Shaping a nanobody against Spiroplasma RsmD

This site poses a problem of mixed chemistry. On the 16S rRNA methyltransferase RsmD from an unclassified Spiroplasma, a strand offers backbone hydrogen-bonding groups amid hydrophobic side chains, while acidic and basic residues lie close by. A binder must cover the greasy surface without stranding the polar groups. Every structure and binding outcome described here is a computational prediction, not a measurement.

Target sequence: MKIIAGKYYKKNLISQQSTTTRPILSRIRENLFNVLNNYFYYENKVALDLFAGSGSIGLEALSRNISYCYFNDYDSQALEYLKKNIVNLKVADHNYMITNLSYLVCLKFLVSNNIKIDLVFINPPYKEISYYYETIKYLLAQNIVNNYGIIMLESNIALDINYEHLELLTMKKYGKIFLYFYRYTMERK

Starting nanobody: DVQLVESGGGLVQPGGSLRLSCAASGRTVSTYNTGWFRQAPGKAREFVVAILWDGKTADAVSLEGRFTISRDNAKNTVYLQINSLRPEDTAVYYCASDKKSRGPIVFFEDAFDYWGQGTLVTVSS

Here is the predicted structure of the unmutated complex.
Amino acid sequence: MKIIAGKYYKKNLISQQSTTTRPILSRIRENLFNVLNNYFYYENKVALDLFAGSGSIGLEALSRNISYCYFNDYDSQALEYLKKNIVNLKVADHNYMITNLSYLVCLKFLVSNNIKIDLVFINPPYKEISYYYETIKYLLAQNIVNNYGIIMLESNIALDINYEHLELLTMKKYGKIFLYFYRYTMERK
Amino acid sequence: DVQLVESGGGLVQPGGSLRLSCAASGRTVSTYNTGWFRQAPGKAREFVVAILWDGKTADAVSLEGRFTISRDNAKNTVYLQINSLRPEDTAVYYCASDKKSRGPIVFFEDAFDYWGQGTLVTVSS
Repeated sequence: MKIIAGKYYKKNLISQQSTTTRPILSRIRENLFNVLNNYFYYENKVALDLFAGSGSIGLEALSRNISYCYFNDYDSQALEYLKKNIVNLKVADHNYMITNLSYLVCLKFLVSNNIKIDLVFINPPYKEISYYYETIKYLLAQNIVNNYGIIMLESNIALDINYEHLELLTMKKYGKIFLYFYRYTMERK
Repeated sequence: DVQLVESGGGLVQPGGSLRLSCAASGRTVSTYNTGWFRQAPGKAREFVVAILWDGKTADAVSLEGRFTISRDNAKNTVYLQINSLRPEDTAVYYCASDKKSRGPIVFFEDAFDYWGQGTLVTVSS
């Protein structure tokens, strides 16, 4: 698969085959960013790819000039592909951090260090339904997302996310895959 | 040559405190990630806490905030403050440093190339 647009355009990405249950298709990634471009401006922003896998989503955001990306995955094998992709794309060290933590430990790390995020990608293994809801609850309870930040969720089932501070911007369905785009606001107007 | 020397281990009573030191030579602690690991008898070595080159820290969740890492750049030393010591904290404590200055890949045991010889902490029962 390849980077679709931006400064790493056409660079090849190596991906883990079926060692995880969380592959992202190039078609889904293209549609994700086509939608995201309607709501988000990348410069001077920070992304979190919380279940990064080989990093295709976070790396696409970096290619589109997001300033920094935190990549996390519990699976160290998946992160080996991410490390190789970082090297092959020649991503500068000051543009990213990779952590090998459980998703909740990663979120605690962000809170403990007063790190705020503008763009959150939540793409856990599809079978782990609770991860979607636990992540959202933690992000909101700990004020991890900056005002007007975007939260994107990718799932294979419909999600029932209804929080006063989250506005559903749009939901797109591609086959069995749902992409949800939420905007966070500190105040309800 | 990079060398890490731990000190400050010893025998303590439950509920006590210790401060471990990791004195570095052959590099500056201010631009490298430094981690503390421990190995109890018969167990695998486990992550305790780390301080990143930019000052960010992380600790193992199971330690309940009892372990605090800090850095003194003037003394080229990293400290581990251990409070409310428990018998299960008995272990050899190792200081480790990564190979790459300002490394962005963190919290992997295999990211650390330089290890001290360890210092023993024993918490009496």

Residues are numbered sequentially along each chain, without an antibody numbering scheme. At the outset, the binder's CDR2 loop lies near the target's Phe109 and Asn113, and its CDR3 loop runs along the target's strand at Ile98. Each step alters the incumbent, the best design so far, and all changes are in the binder.

Step 1. Basically, Ala58Ile/Ile105Val pushes predicted binding upward. In CDR2, Ile58 keeps alanine's contact with the target's Phe109 and also reaches Leu101. In CDR3, the smaller Val105 still rests on the target's Lys83 and Ile98. Binder residues Val106 and Phe107 lose touch with the target's Met97 and Phe109, respectively. Better hydrophobic coverage from position 58 may explain the gain, though the changes are not tested separately. This variant becomes the incumbent.

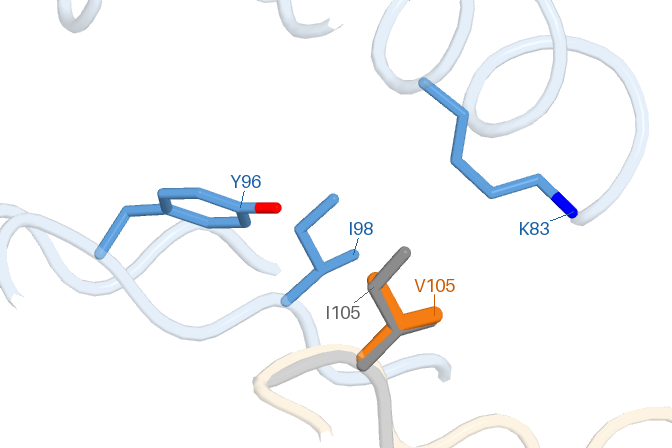
Ile105Val beside the target's Lys83, Tyr96 and Ile98, with the old side chain gray, the new one orange and target residues blue. In every panel, a dashed line is a polar contact in that particular model; some don't hold up in repeat predictions, and the text doesn't count them.

Step 2. With Leu52Met/Asp59Ser, the binder's predicted affinity falls sharply. Both positions are in CDR2. Methionine lies against the target's Met97 as leucine did, and serine, like aspartate, only grazes the target's Val105. These contacts do not explain the loss, and the incumbent stands.

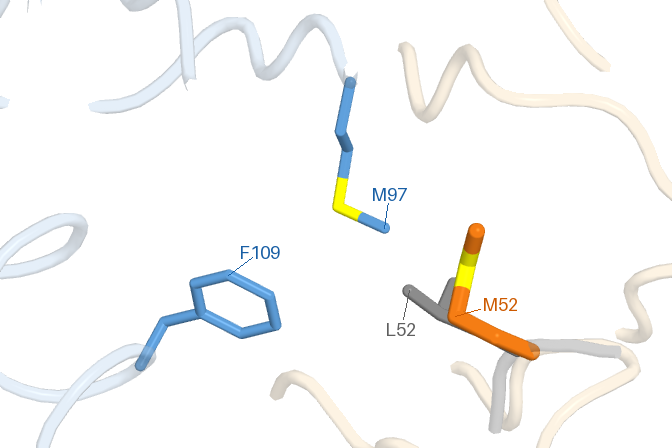
Leu52Met with the target's Met97 and Phe109.

Step 3. Compared with the incumbent, the binder carrying Thr57Ile/Val105Phe/Phe107Leu shows a large gain in predicted affinity. Ile57 keeps the backbone hydrogen bond to the target's Asn113, while CDR3 rearranges. Position 105 leaves the target's Lys83 and Ile98 side chains to lie on Met97 and Thr99. Position 107, modelled here against the target's Leu79, Lys83 and Ile98 before the change, now meets Leu101. Both new CDR3 residues form backbone hydrogen bonds with the target's Ile98, and the binder's Pro104 gives up its own.

The binder's Val106 now covers Ile98 and its Phe108 reaches the target's Ser76, although Leu52 and Ile58 lose some packing. The loop seems to have found a better alignment along the strand. All three changes carry forward.

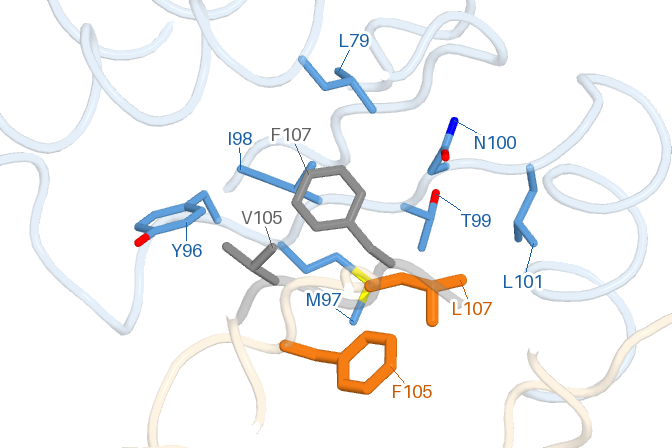
Phe107Leu and Val105Phe along the target's strand from Tyr96 to Asn100, with Leu79 and Leu101.

Step 4. Model output for Ile57Thr/Phe108Met: improved binding to the target. The restored threonine makes the same backbone bond to the target's Asn113. Met108 keeps phenylalanine's contacts with Ser76, Leu79 and Lys83 on a target helix and adds Glu80. A flexible chain may follow this helix better than a rigid ring, though threonine could also contribute. The pair enters the incumbent.

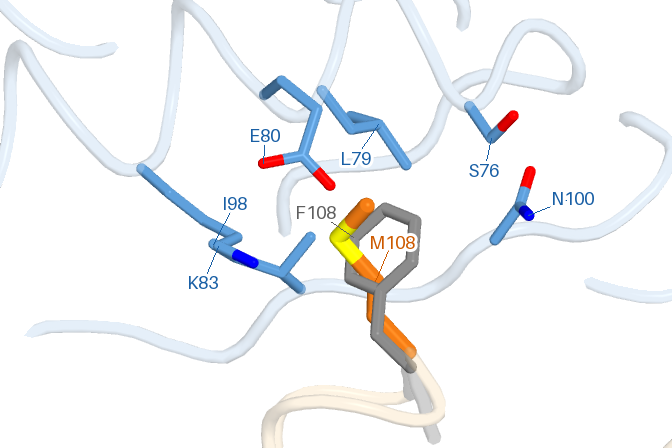
Phe108Met with the target's Ser76, Leu79, Glu80 and Lys83.

Step 5. Lys100Arg/Leu107Pro, within CDR3, strongly disfavors predicted binding. The variant cannot be placed reliably on the target, so its contacts are unknown. In the incumbent, Lys100 forms a salt bridge with the target's Asp93, and Leu107 bonds to the backbone of Ile98. Arginine retains the charge, but proline has no amide hydrogen and could disrupt the strand pairing. Neither change is kept.

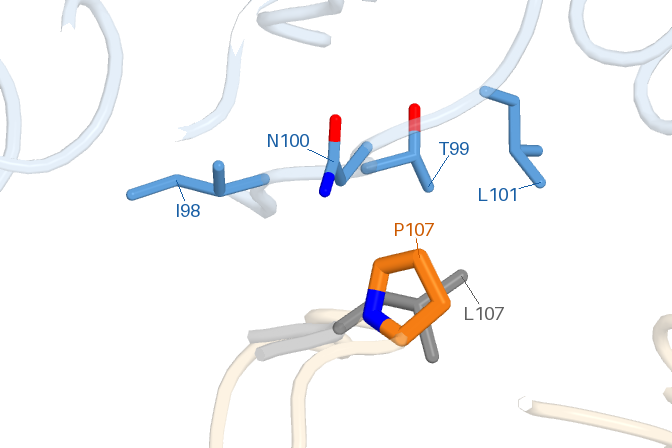
Leu107Pro, laid onto the incumbent's pose, near the target's Ile98, Thr99, Asn100 and Leu101.

Step 6. In silico, the Thr57Tyr/Ile58Phe/Leu107Met variant's affinity declines relative to the incumbent. Yet all three positions keep their contacts and gain more on the target. Tyr57 leans on Ser112 and Asn113 and hydrogen-bonds to the Ser112 backbone, Phe58 adds Thr99 and Leu101, and Met107 adds Asn100. The contacts leave the decline unexplained, a reminder that touching more surface need not mean fitting better. The incumbent remains.

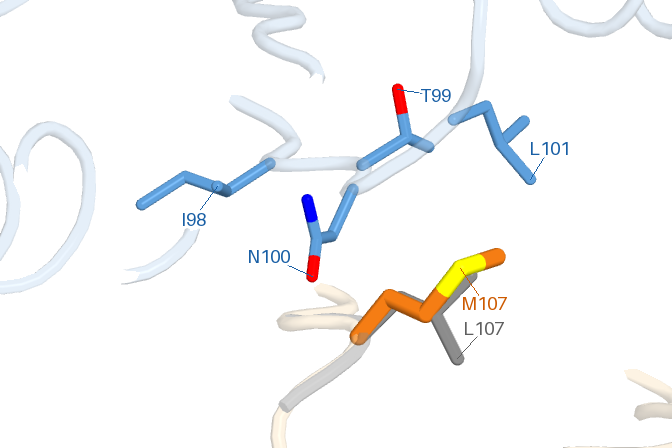
Leu107Met with the target's Ile98, Thr99, Asn100 and Leu101.

Step 7. Basically, Lys100Pro/Asp110Gly pushes computed binding downward. The incumbent's Lys100 pairs with the target's Asp93, and its Asp110 pairs with the target's Lys83 despite the like charge of nearby Glu80. Neither replacement holds a lasting contact. Losing both salt bridges probably outweighs the relief of that repulsion and a new contact between the binder's Met108 and the target's Ile98. The variant is set aside.

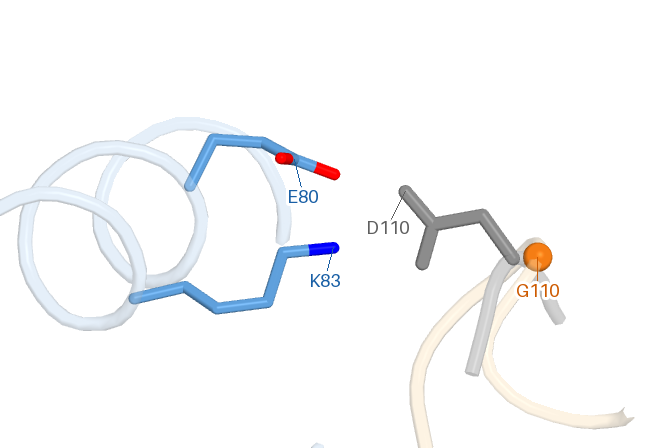
Asp110Gly with the target's Glu80 and Lys83.

Step 8. With Thr57Ser/Asp110Ser, modelled affinity falls. Ser57 preserves the backbone bond to the target's Asn113. Ser110 trades the salt bridge and the repulsion for hydrogen bonds to the target's Glu80 and Lys83. The trade looks reasonable, but neutral bonds may be worth less than the charge pair, or threonine's methyl group may matter. The incumbent is unchanged.

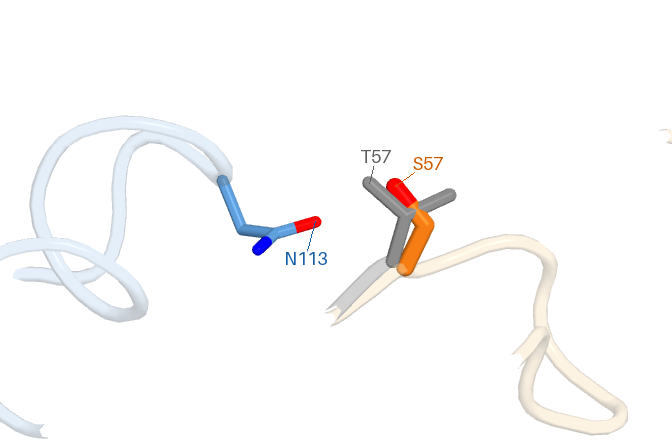
Thr57Ser beside the target's Asn113.

Step 9. Against the incumbent, the binder carrying Pro104Leu/Asp110Tyr shows a large loss of predicted affinity. No dependable binding arrangement emerges. Pro104 had nestled against the target's Asp93 and Tyr96, and its ring may help shape CDR3. Leucine removes that constraint, while tyrosine removes the charge facing the target's Lys83. Either could be responsible, and both are dropped.

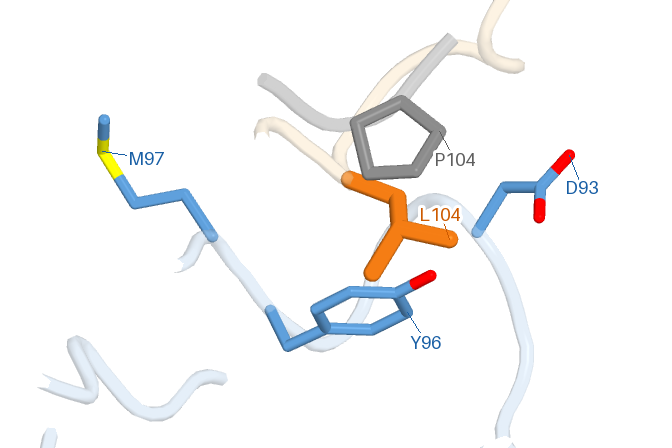
Pro104Leu, laid onto the incumbent's pose, near the target's Asp93, Tyr96 and Met97.

Step 10. Model output for Leu52Arg/Thr57Ser/Asp59Lys: impaired binding to the target. The nanobody shifts position. Lys59, previously a marginal aspartate, takes over the backbone bond to the target's Asn113, which Ser57 now only brushes. Arg52 remains peripheral. The binder's Val61 gains the target's Lys108 and its Leu107 gains a backbone bond to Asn100, but Lys56 leaves Asn113 and Ile115, and Met108 leaves Glu80. The added positive charge may unseat CDR2. The incumbent stays.

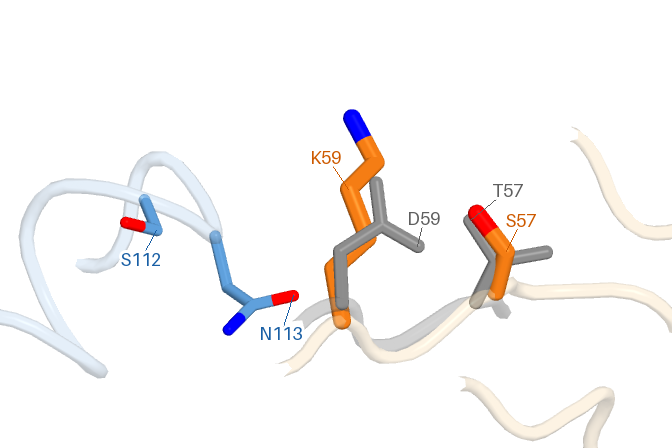
Asp59Lys and Thr57Ser near the target's Ser112 and Asn113, with the old binder laid onto the new pose.

Step 11. Ile58Thr/Asp110Pro, spanning both binding loops, strongly disfavors modelled binding. The smaller, more polar Thr58 still meets the target's Phe109 and adds Asn113, but Pro110 loses the salt bridge. The nanobody again shifts: the bond to Asn113 passes from binder position 57 to 59, Val61 meets the target's Lys108, and Lys56 releases Asn113 and Ile115. Weakening both loops' footholds plausibly explains the result. The pair is discarded.

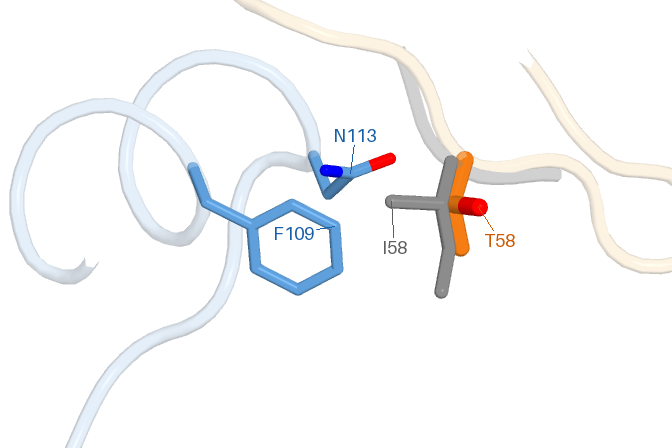
Ile58Thr near the target's Phe109 and Asn113, with the old binder laid onto the new pose.

Step 12. In silico, the Pro104Trp/Leu107Tyr variant's affinity drops far below the incumbent's. Its placement is too uncertain to assign contacts. Large rings replace a compact proline beside the target's Tyr96 and a leucine on Thr99 and Leu101, so crowding along the strand is one possible cause. The incumbent holds.

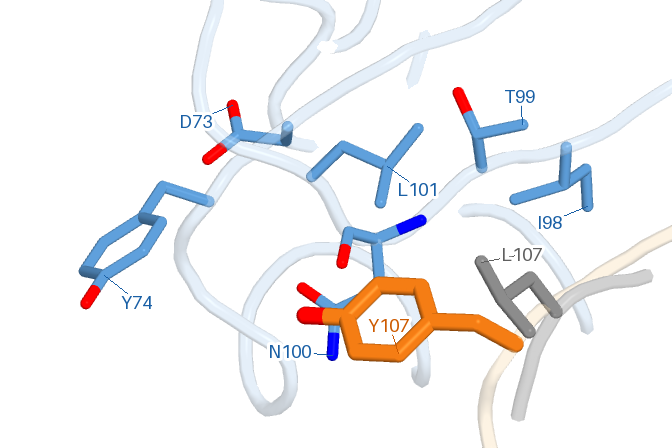
Leu107Tyr, laid onto the incumbent's pose, near the target's Asp73, Tyr74 and Ile98 through Leu101.

Step 13. Basically, Phe105Ile/Leu107Phe pushes predicted binding steeply downward. These are the starting residues, and the starting alignment returns with them. Ile105 moves from the target's Met97 to Lys83 and Ile98, and Phe107 rests on Thr99 and Leu101. The backbone bonds to Ile98 pass from binder positions 105 and 107 back to 104 and 106. This reversal suggests that the CDR3 pair drives the gain in step 3, so Phe105 and Leu107 stay.

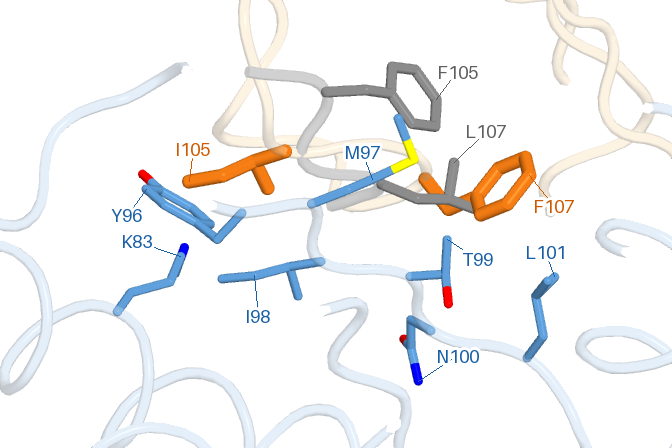
Leu107Phe and Phe105Ile with the target's Lys83 and Tyr96 through Leu101.

Step 14. With Phe105Tyr/Val106Trp, expected affinity falls sharply. Tyr105 keeps the contact with the target's Met97 and the backbone bond to Ile98. Trp106 spreads beyond Ile98 to the target's Lys83 and Tyr96, hydrogen-bonding to the latter. CDR2 gains contacts with Met97, while the binder's Met108 loses Glu80. The contacts give no clear cause, although tryptophan's bulk or tyrosine's hydroxyl may be poorly accommodated. Neither is adopted.

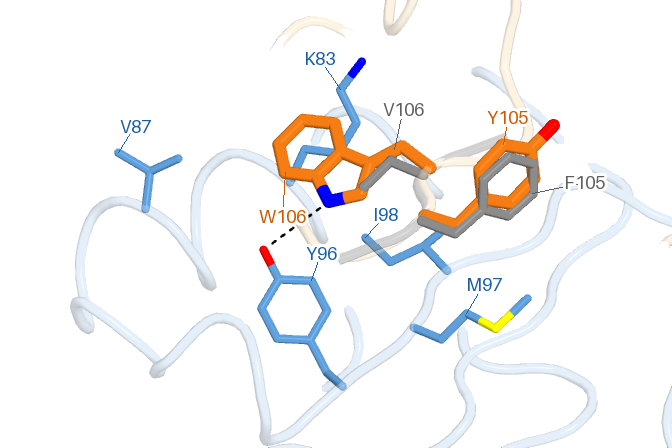
Val106Trp and Phe105Tyr with the target's Lys83, Val87, Tyr96, Met97 and Ile98.

Step 15. Relative to the incumbent, the binder carrying Phe105Ile/Val106Phe shows a large loss of computed affinity. The model finds no convincing way to seat it. Moving the ring one position along removes it from the target's Met97 and adds bulk where valine covered Ile98, which may spoil the fit on both sides of the loop's backbone. The incumbent is retained.

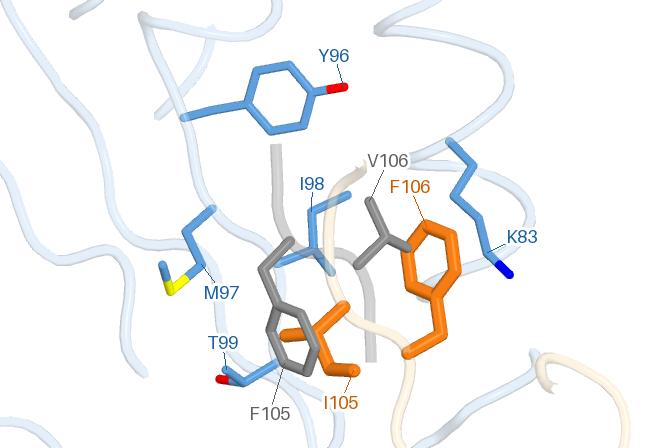
Val106Phe and Phe105Ile with the target's Lys83 and Tyr96 through Thr99.

The best design is the one from step 4, which differs from the start by Ala58Ile/Ile105Phe/Phe107Leu/Phe108Met. It is predicted to bind far better than the starting nanobody, with a confidently modelled interface.

Final sequence: DVQLVESGGGLVQPGGSLRLSCAASGRTVSTYNTGWFRQAPGKAREFVVAILWDGKTIDAVSLEGRFTISRDNAKNTVYLQINSLRPEDTAVYYCASDKKSRGPFVLMEDAFDYWGQGTLVTVSS

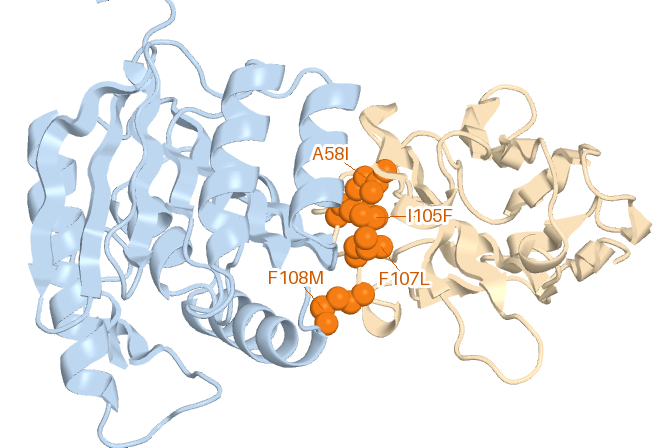
The final complex, with the target pale blue, the binder pale orange and side chains that differ from the start as orange spheres.

Because changes always come in groups, the preferences at single positions remain inferences. Above all, the predictions favor a CDR3 that pairs with the backbone of the target's Ile98 through binder positions 105 and 107. That arrangement uses phenylalanine at 105 over Met97, a small hydrophobic residue at 106 over Ile98, and leucine at 107 over Thr99 and Leu101. Compact Pro104 precedes it, and flexible Met108 follows, lying against the target's helix.

Around this core, the predictions favor lysine at binder position 100 for the target's Asp93 and aspartate at 110 for its Lys83. In CDR2, they favor Ile58 on the target's Phe109, Thr57 bonding through its backbone to Asn113, and Lys56 resting on Asn113 and Ile115. They argue against large rings at 104, 106 or 107, proline at 107, removal of the salt bridges, and extra positive charge at 52 and 59.